# Mutations in a minibinder against a winged helix-turn-helix protein

The target is a winged helix-turn-helix domain-containing protein from the TACK group, possibly a single domain of it.

Target sequence: MMQKKKKANVPIYKVANDILLEIMDAGEISLERLALKTGYSEYDIVKAWRSIMDDVNYIGFTEDRVFFVFKKYREEAKKDAQRLRQLREEGEEGEVMEVV

Starting binder sequence: GPGFRIRSREELREIGRRYGEDEDIRSYVREALSLQETLRRVSSPEVREYAWRMLEEILRDLEEALRRQ

Predicted starting complex, target first:
């Protein structure tokens, strides 16, 4: 099967938010695997990471091309990621639940 | 006492190559390299202070892990 290329012109902030949730949940994930999981190109992922990396002090990315949460924060980051995903899903449900 | 050595990037890479099967050492090397890169790039005093404190902790843990080899 031909792999779908789905990313042209996605706002950089959306890529950044999506990869943050994935990295926080995984604790450690390679750039290659993150690209497969999110559908973003490796280029767009790195570009988005560079736009936020000075503000995200609990995540690193090194020459071995692995994103990781520092071990002392790993459990807490995973809980936060799951909470944020739940809030995102509730927001979508909140639009539906408004009436009726 | 809880000592540690400041290590160059090349020393950290060598440790990672030599002890890469040890998950703790691999993680400490990765973390130390990331913090060193932050310190080379960032000028914010707050971010630099945080990065230095974390780097010292990680290098201390790395020394302990290396002693167990």
């Amino acid at each position: 099967m031909m792999q779908k290329k789905k990313k042209a012109n996605v706002p950089i902030y959306k890529v950044a938010n999506d990869i943050l949730l994935e990295i926080m949940d995984a604790g450690e994930i390679s750039l290659e695997r993150l690209a497969l999981k999110t559908g973003y190109s490796e280029y767009d992922i790195v570009k988005a990471w560079r736009s936020i990396m000075d503000d995200v002090n609990y995540i690193g990315f090194t020459e071995d091309r692995v994103f990781f949460v520092f071990k002392k924060y790993r459990e807490e980051a995973k809980k936060d990621a799951q909470r944020l995903r739940q809030l995102r899903e509730e927001g979508e449900e909140g639009e539906v639940m408004e009436v009726v | 006492g809880p000592g540690f050595r400041i290590r160059s990037r090349e020393e950290l890479r060598e440790i990672g190559r030599r002890y890469g099967e040890d998950e703790d050492i691999r993680s400490y090397v990765r973390e130390a390299l990331s913090l060193q890169e932050t310190l080379r790039r960032v000028s914010s005093p707050e971010v630099r202070e945080y990065a230095w404190r974390m780097l010292e902790e990680i290098l201390r843990d790395l020394e302990e892990a290396l002693r167990r080899q």

All structures and binding effects described here, however plausible, come from computation and have not been measured.

## Design 1: E31K

E31K reverses the charge of Glu31 in the binder's second helix. The parent sequence, meaning the best design so far, is at this point the starting binder, which has no reliable placement on the target and so no assignable contacts.

Predicted binding is weaker, and the mutation is dropped. The variant also lacks a dependable pose, leaving no structural explanation.

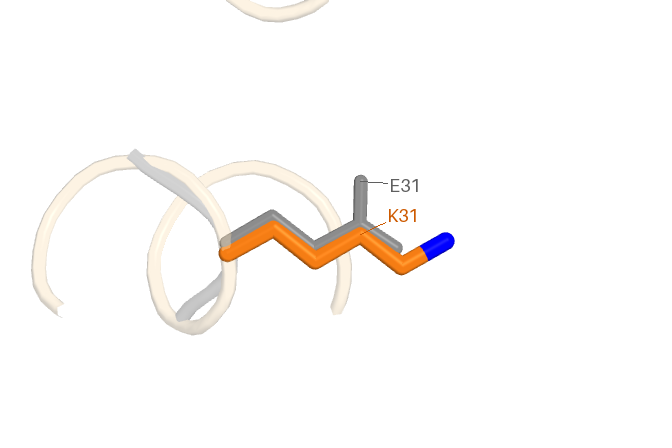
E31K, with the old binder laid onto the new pose and no target residue near enough to draw; close-ups show the old side chain in gray, the new one in orange and target residues in blue. These views use one predicted model apiece and draw its polar contacts as dashes; the text goes by what most predictions agree on, which may be fewer bonds.

## Design 2: R30M

Binder Arg30, also in helix 2 and without known partners, becomes an uncharged, flexible methionine.

Predicted affinity is essentially unchanged, so arginine stays. With neither version docking convincingly, the comparison says little about what this position needs.

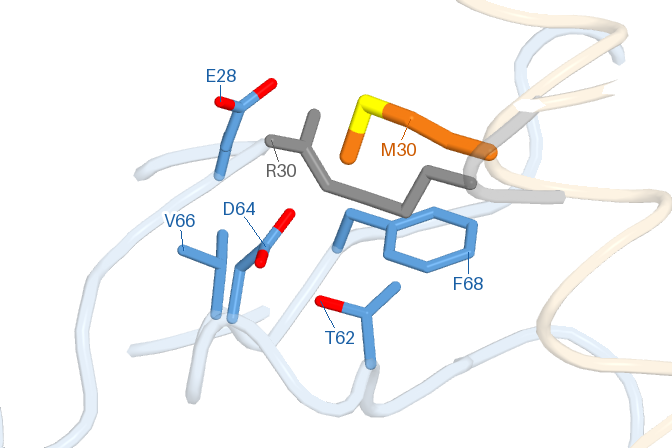
R30M beside target Glu28, Thr62, Asp64, Val66 and Phe68.

## Design 3: E31N

E31N replaces binder Glu31, whose contacts remain undefined, with a shorter, neutral amide.

Computed binding goes down, and the parent sequence stands. The placement is still uncertain, although both substitutions at position 31 hint that the glutamate is useful.

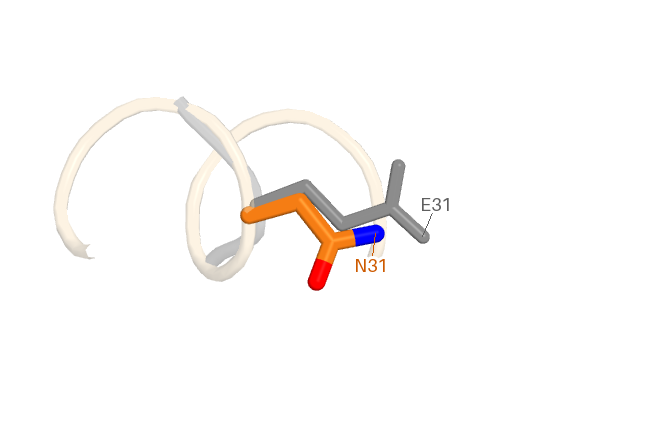
E31N, with the old binder laid onto the new pose and no target residue within drawing range.

## Design 4: S27D, V47Y and M54L

S27D adds an acid to binder helix 2, while V47Y and M54L put an aromatic ring and a branched hydrophobic side chain on helix 3. None of the original residues has an established target contact.

Predicted affinity rises, and all three mutations enter the parent sequence. The binder now adopts a well-defined pose. Asp27 rests against target Lys71 and forms a salt bridge with target Arg74, Tyr47 packs against and hydrogen-bonds to target Asp55, and Leu54 lies on target Phe70. Charge pairing and hydrophobic packing may together settle the helices in place, but the gain cannot be assigned to any one mutation.

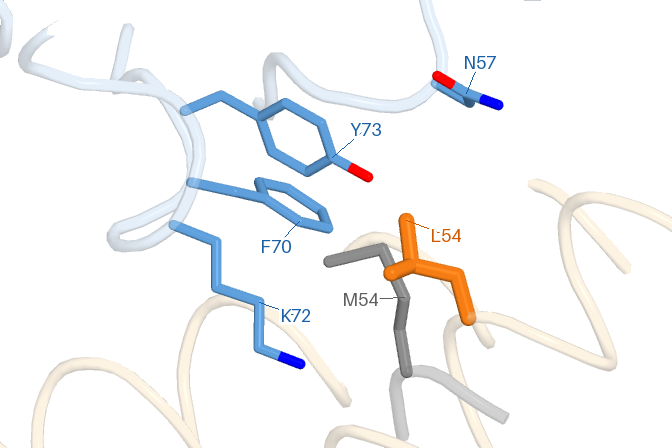
M54L among target Asn57, Phe70, Lys72 and Tyr73.

## Design 5: D27P

Proline is introduced into helix 2 at binder Asp27, the residue that meets target Lys71 and pairs with target Arg74.

The mutation is predicted to diminish binding sharply and is discarded. The pose becomes unreliable. Proline removes the charge, but it also lacks a backbone amide hydrogen and can distort a helix, so the damage may lie in the backbone more than in the missing salt bridge.

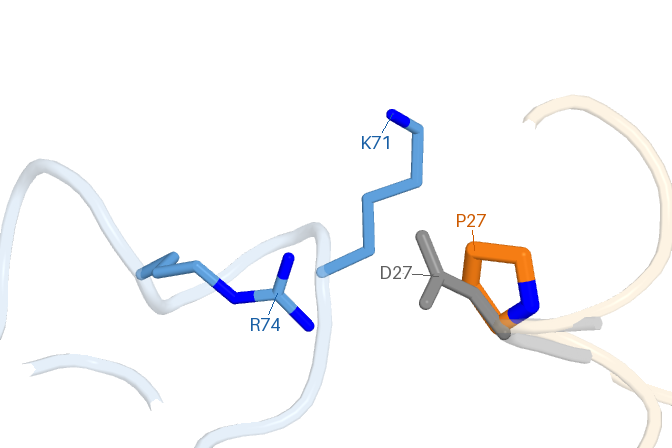
D27P near target Lys71 and Arg74, with the variant laid onto the earlier design's pose.

## Design 6: R30V

In the docked parent sequence, binder Arg30 forms a salt bridge with target Glu28 and lies against target Phe68, though it also sits near the like-charged target Arg74. R30V shortens it to valine.

Predicted affinity falls steeply, with no clear binding mode left, and Arg30 is retained. Valine cannot pair with the acid and is a poor helix former, either of which could contribute. The earlier tolerance of methionine was seen in a binder that had no settled interface to lose.

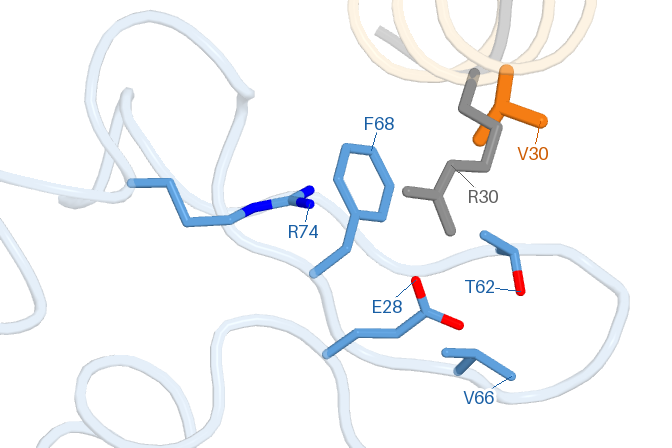
R30V with target Glu28, Thr62, Val66, Phe68 and Arg74.

## Design 7: Y28W, L35F and E57N

Two helix 2 residues of the binder are enlarged: Tyr28, which only grazes target Lys71, and Leu35, which packs against target Phe70. In helix 3, E57N neutralizes a glutamate that is paired with target Lys72.

Computed binding drops a long way, and the set is rejected. The variant cannot be placed with confidence. Crowding around target Phe70 and loss of the salt bridge are both plausible causes, and this design does not separate them.

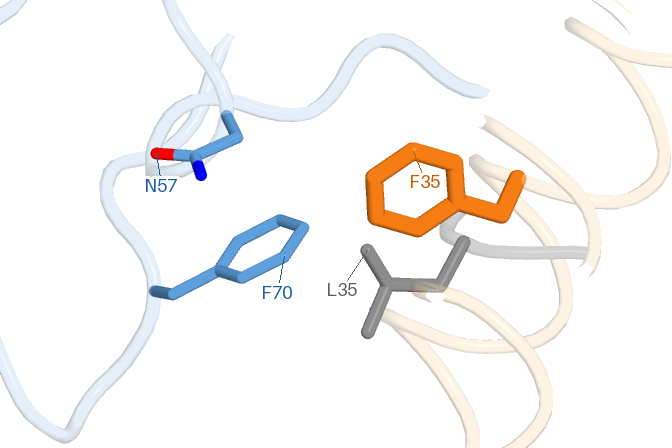
L35F next to target Asn57 and Phe70.

## Design 8: E31T

Binder Glu31 now has a visible role, lying across target Phe70 and hydrogen-bonding to the backbone of target Lys71. E31T substitutes a short, branched side chain bearing a hydroxyl.

The change is expected to hurt binding and is not kept. No trustworthy pose remains. Threonine can form hydrogen bonds but probably cannot reach the target backbone from here.

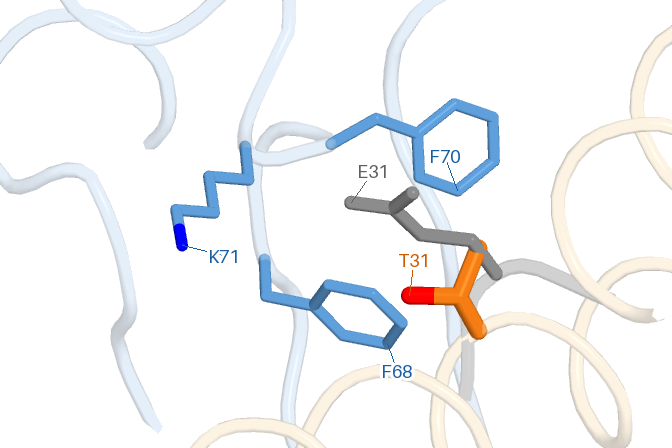
E31T alongside target Phe68, Phe70 and Lys71.

## Design 9: E31L

Leucine offers a purely hydrophobic alternative to binder Glu31, which contacts the target's Phe70 ring and Lys71 backbone.

Predicted binding is much weaker and the docking is again uncertain, so glutamate remains. Leucine could in principle cover an aromatic ring, but it cannot accept a hydrogen bond. Taken with lysine, asparagine and threonine, it suggests that this site needs both the length and the carboxylate of glutamate.

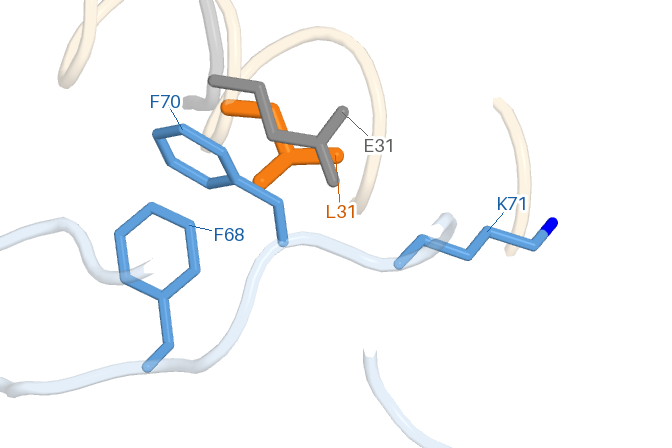
E31L facing target Phe68, Phe70 and Lys71.

## Design 10: D27N, R30N and E31A

This design neutralizes three residues of binder helix 2. Asp27 engages target Lys71 and Arg74, Arg30 engages target Glu28 and Phe68, and Glu31 engages target Phe70 and the Lys71 backbone.

Predicted affinity falls heavily, and none of the mutations is adopted. The complex loses its defined arrangement. Given the single substitutions at positions 30 and 31, those changes could suffice to explain the drop, so the effect of D27N is unknown.

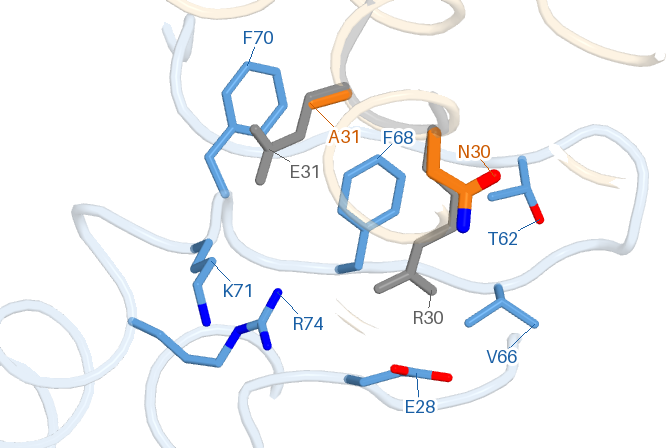
R30N and E31A, with the variant laid onto the earlier design's pose, near target Glu28, Phe68, Phe70, Lys71 and Arg74.

## Design 11: R30F

R30F puts an aromatic ring in place of binder Arg30, which bridges to target Glu28 and packs on target Phe68.

Computed binding goes down, though less than with valine, and the parent sequence is unchanged. The pose is doubtful here too. A large ring might preserve some packing, but neither replacement supplies the positive charge that the target's acid appears to favor.

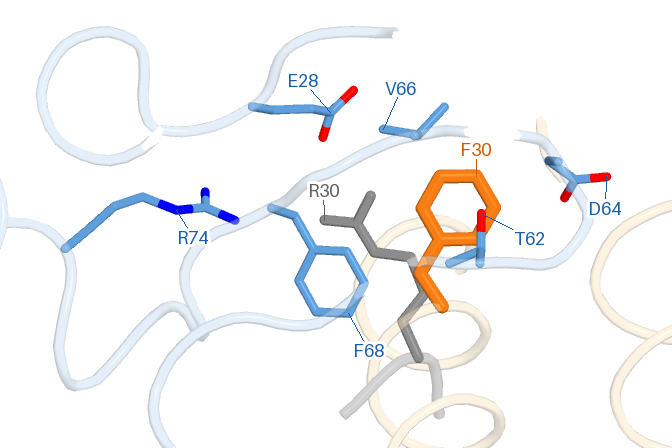
R30F surrounded by target Glu28, Thr62, Asp64, Val66, Phe68 and Arg74.

## Design 12: L54R

Binder Leu54, which reaches from helix 3 onto target Phe70, is changed to a long, positively charged arginine.

The mutation is expected to hurt binding severely and is set aside. No credible pose is obtained. The likely cost is a charge forced into a hydrophobic contact, perhaps compounded by repulsion from nearby target Lys72.

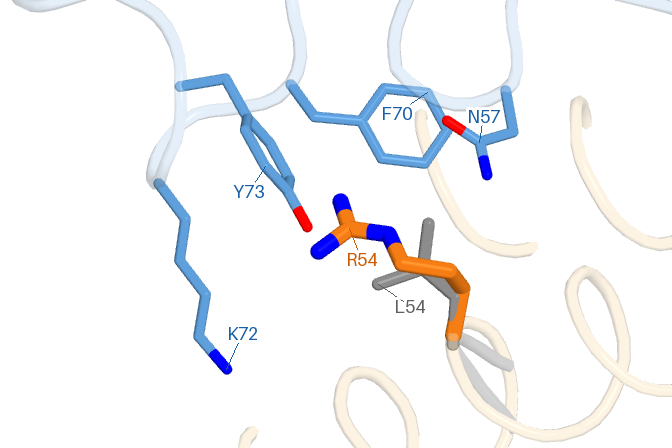
L54R near target Asn57, Phe70, Lys72 and Tyr73, with the variant laid onto the earlier design's pose.

## Design 13: D24A

Binder Asp24, early in helix 2, forms a salt bridge with target Lys71. D24A trims it to a methyl group.

Predicted binding weakens, so the aspartate is preserved. The binder's position is no longer well determined. Since alanine suits helices and adds no bulk, the missing charge pair is the simplest explanation.

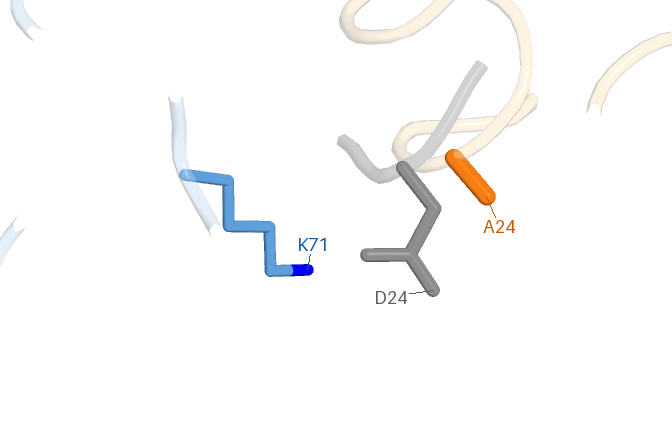
D24A opposite target Lys71.

## Design 14: S34H

Binder Ser34, a small helix 2 residue in contact with target Phe70, is replaced by histidine.

Predicted affinity rises markedly, and this design becomes the parent sequence. His34 keeps the contact with target Phe70 and extends to target Gly60 and Phe68. Glycine has no side chain, so the imidazole probably fills space beside the aromatic rings that serine leaves empty.

The wider interface also shifts. Binder Arg30 gains a salt bridge with target Asp64 and is no longer close to target Arg74, while binder Arg13 comes to rest on target Glu63. These changes seem to accommodate two apparent costs: binder Tyr47 loses its hydrogen bond to target Asp55, and binder Asp27 approaches the like-charged target Glu28.

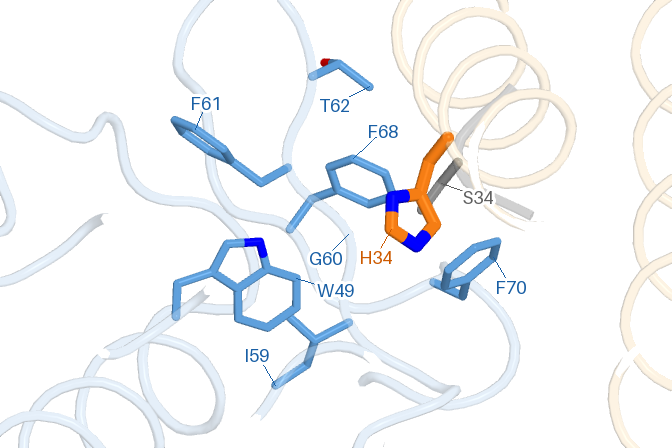
S34H amid target Trp49, Gly60, Phe61, Phe68 and Phe70.

## Design 15: R13H, H34N and Y47M

Each binder helix receives a mutation. Arg13 packs and forms a salt bridge with target Glu63, His34 covers target Gly60, Phe68 and Phe70, and Tyr47 now lies against target Asp54 and Asn57.

The combination is predicted to diminish binding and is not carried forward. His13 only brushes target Glu63, Asn34 retains just target Phe70, and Met47 makes marginal contact with target Asp54. Binder Arg30 also loses target Asp64 and Val66 and returns to the vicinity of target Arg74. Contact thins at every mutated site, so the loss may well be shared.

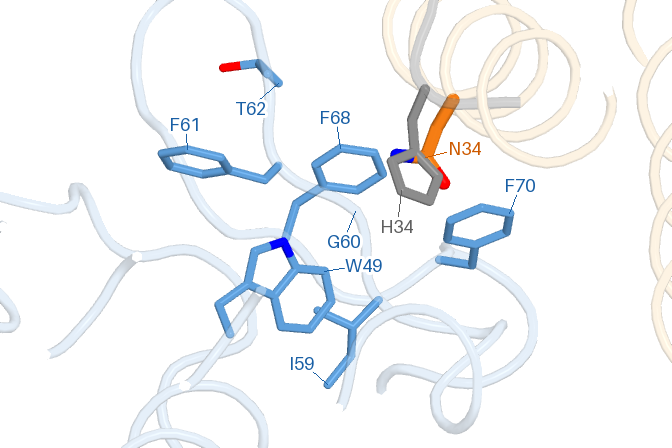
H34N with target Trp49, Gly60, Phe61, Phe68 and Phe70.

## Design 16: D24T, H34F and L54V

D24T removes the binder acid paired with target Lys71. H34F places a larger, nonpolar ring at the position touching target Gly60, Phe68 and Phe70, and L54V shortens the leucine that rests on target Phe70.

Computed binding declines, and the parent sequence is kept. Thr24 scarcely reaches target Lys71, and Val54 has no stable target contact. Phe34 packs against target Trp49, Gly60, Phe61 and Phe70, but not Phe68. In helix 3, binder Tyr47 leaves target Asn57, and binder Tyr50 loses its hydrogen bonds to the target's Asn57 backbone and Tyr73.

The losses at positions 24 and 54 could mask a useful phenylalanine, or the larger ring could itself displace helix 3. The design cannot distinguish these possibilities.

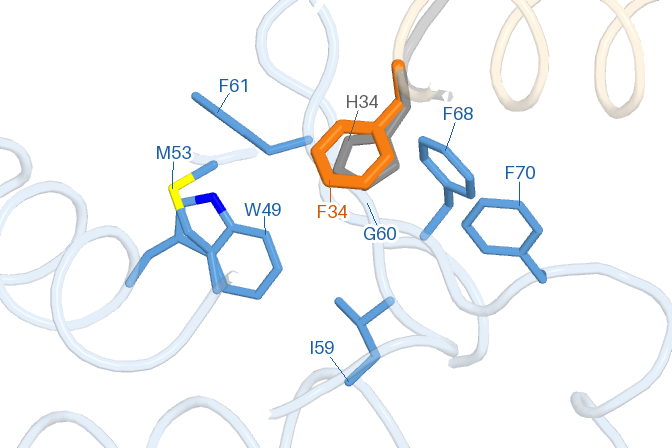
H34F among target Trp49, Met53, Gly60, Phe61, Phe68 and Phe70.

## Design 17: I6E

Binder Ile6 lies in a loop near the N-terminus and makes no persistent contact with the target. I6E turns it from hydrophobic to acidic.

The mutation is predicted to boost binding and joins the parent sequence. Glu6 does not engage the target either, so contacts do not explain the gain. An indirect effect on the binder's own structure or net charge is possible.

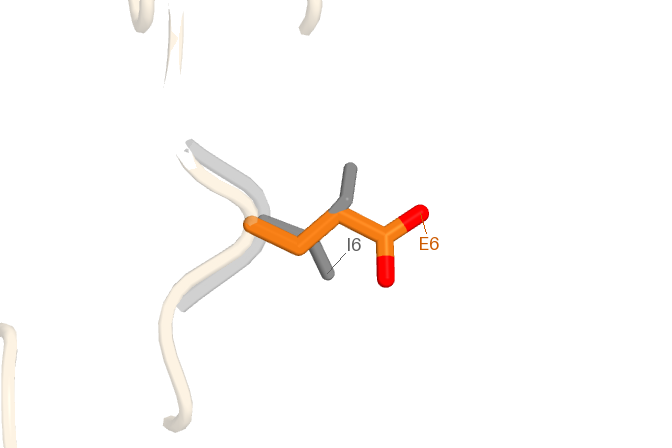
I6E, with no target residue close enough to be drawn.

## Design 18: D27S

D27S restores the starting serine. Binder Asp27 currently packs on target Lys71 and forms salt bridges with target Lys71 and Arg74, while lying near the acidic target Glu28.

Predicted affinity holds about level, and the parent sequence keeps Asp27. Ser27 still packs on target Lys71, without either the salt bridges or the repulsion, which may roughly cancel. The charge is therefore dispensable in this background, supporting the idea that proline's penalty arises mainly from its backbone.

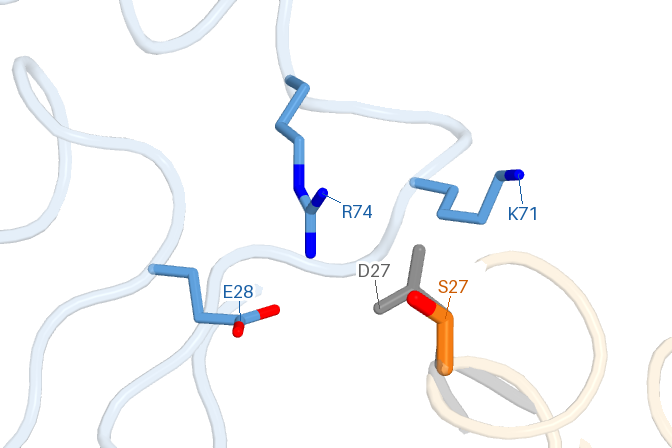
D27S near target Glu28, Lys71 and Arg74.

## Final sequence

Design 17 is the best overall, combining I6E, S27D, S34H, V47Y and M54L. Its predicted binding is far stronger than that of the starting binder, and its modelled interface is well defined.

Final binder sequence: GPGFRERSREELREIGRRYGEDEDIRDYVREALHLQETLRRVSSPEYREYAWRLLEEILRDLEEALRRQ

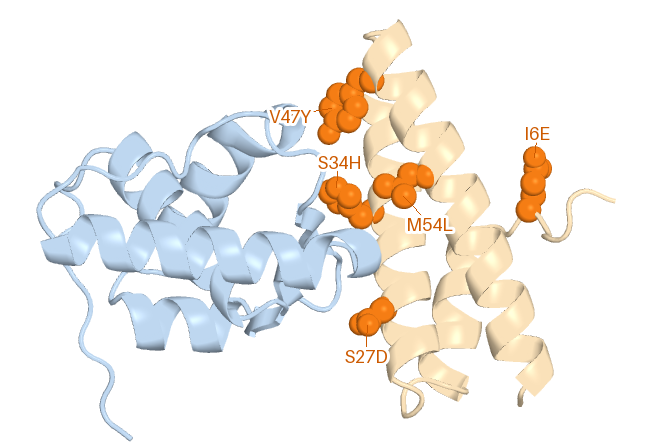
The final complex, with the target in pale blue, the binder in pale orange and side chains that differ from the start as orange spheres.

## What the predictions favor for this target

The predictions favor close packing around target Phe70, supplied by binder Glu31, His34, Leu35, Leu54 and Ile58. Position 34 offers the clearest gain, with a histidine ring that also reaches target Gly60 and Phe68. Position 54 appears to need a hydrophobic side chain with the reach of leucine. At position 31, glutamate is preferred to every alternative tried, probably because it both packs on the rings and hydrogen-bonds to the target's Lys71 backbone.

Around this center, complementary charges are favored: binder Arg30 for target Glu28 and Asp64, and binder Asp24 for target Lys71. Position 27, between opposing target charges, accepts aspartate or serine. Other modelled contacts are not tested individually. Binder Arg13, Arg41 and Glu57 pair with target Glu63, Asp54 and Lys72, respectively, and binder Tyr47 and Tyr50 lie against target Asn57. Glu6 is favored in the binder's loop, for no evident interfacial reason.

The predictions argue against proline at binder position 27, arginine at position 54, and giving up the charged side chains at positions 24, 30 and 31. Added hydrophobicity alone is not enough, since the swaps of that kind at positions 30 and 31 of the docked binder lower predicted affinity.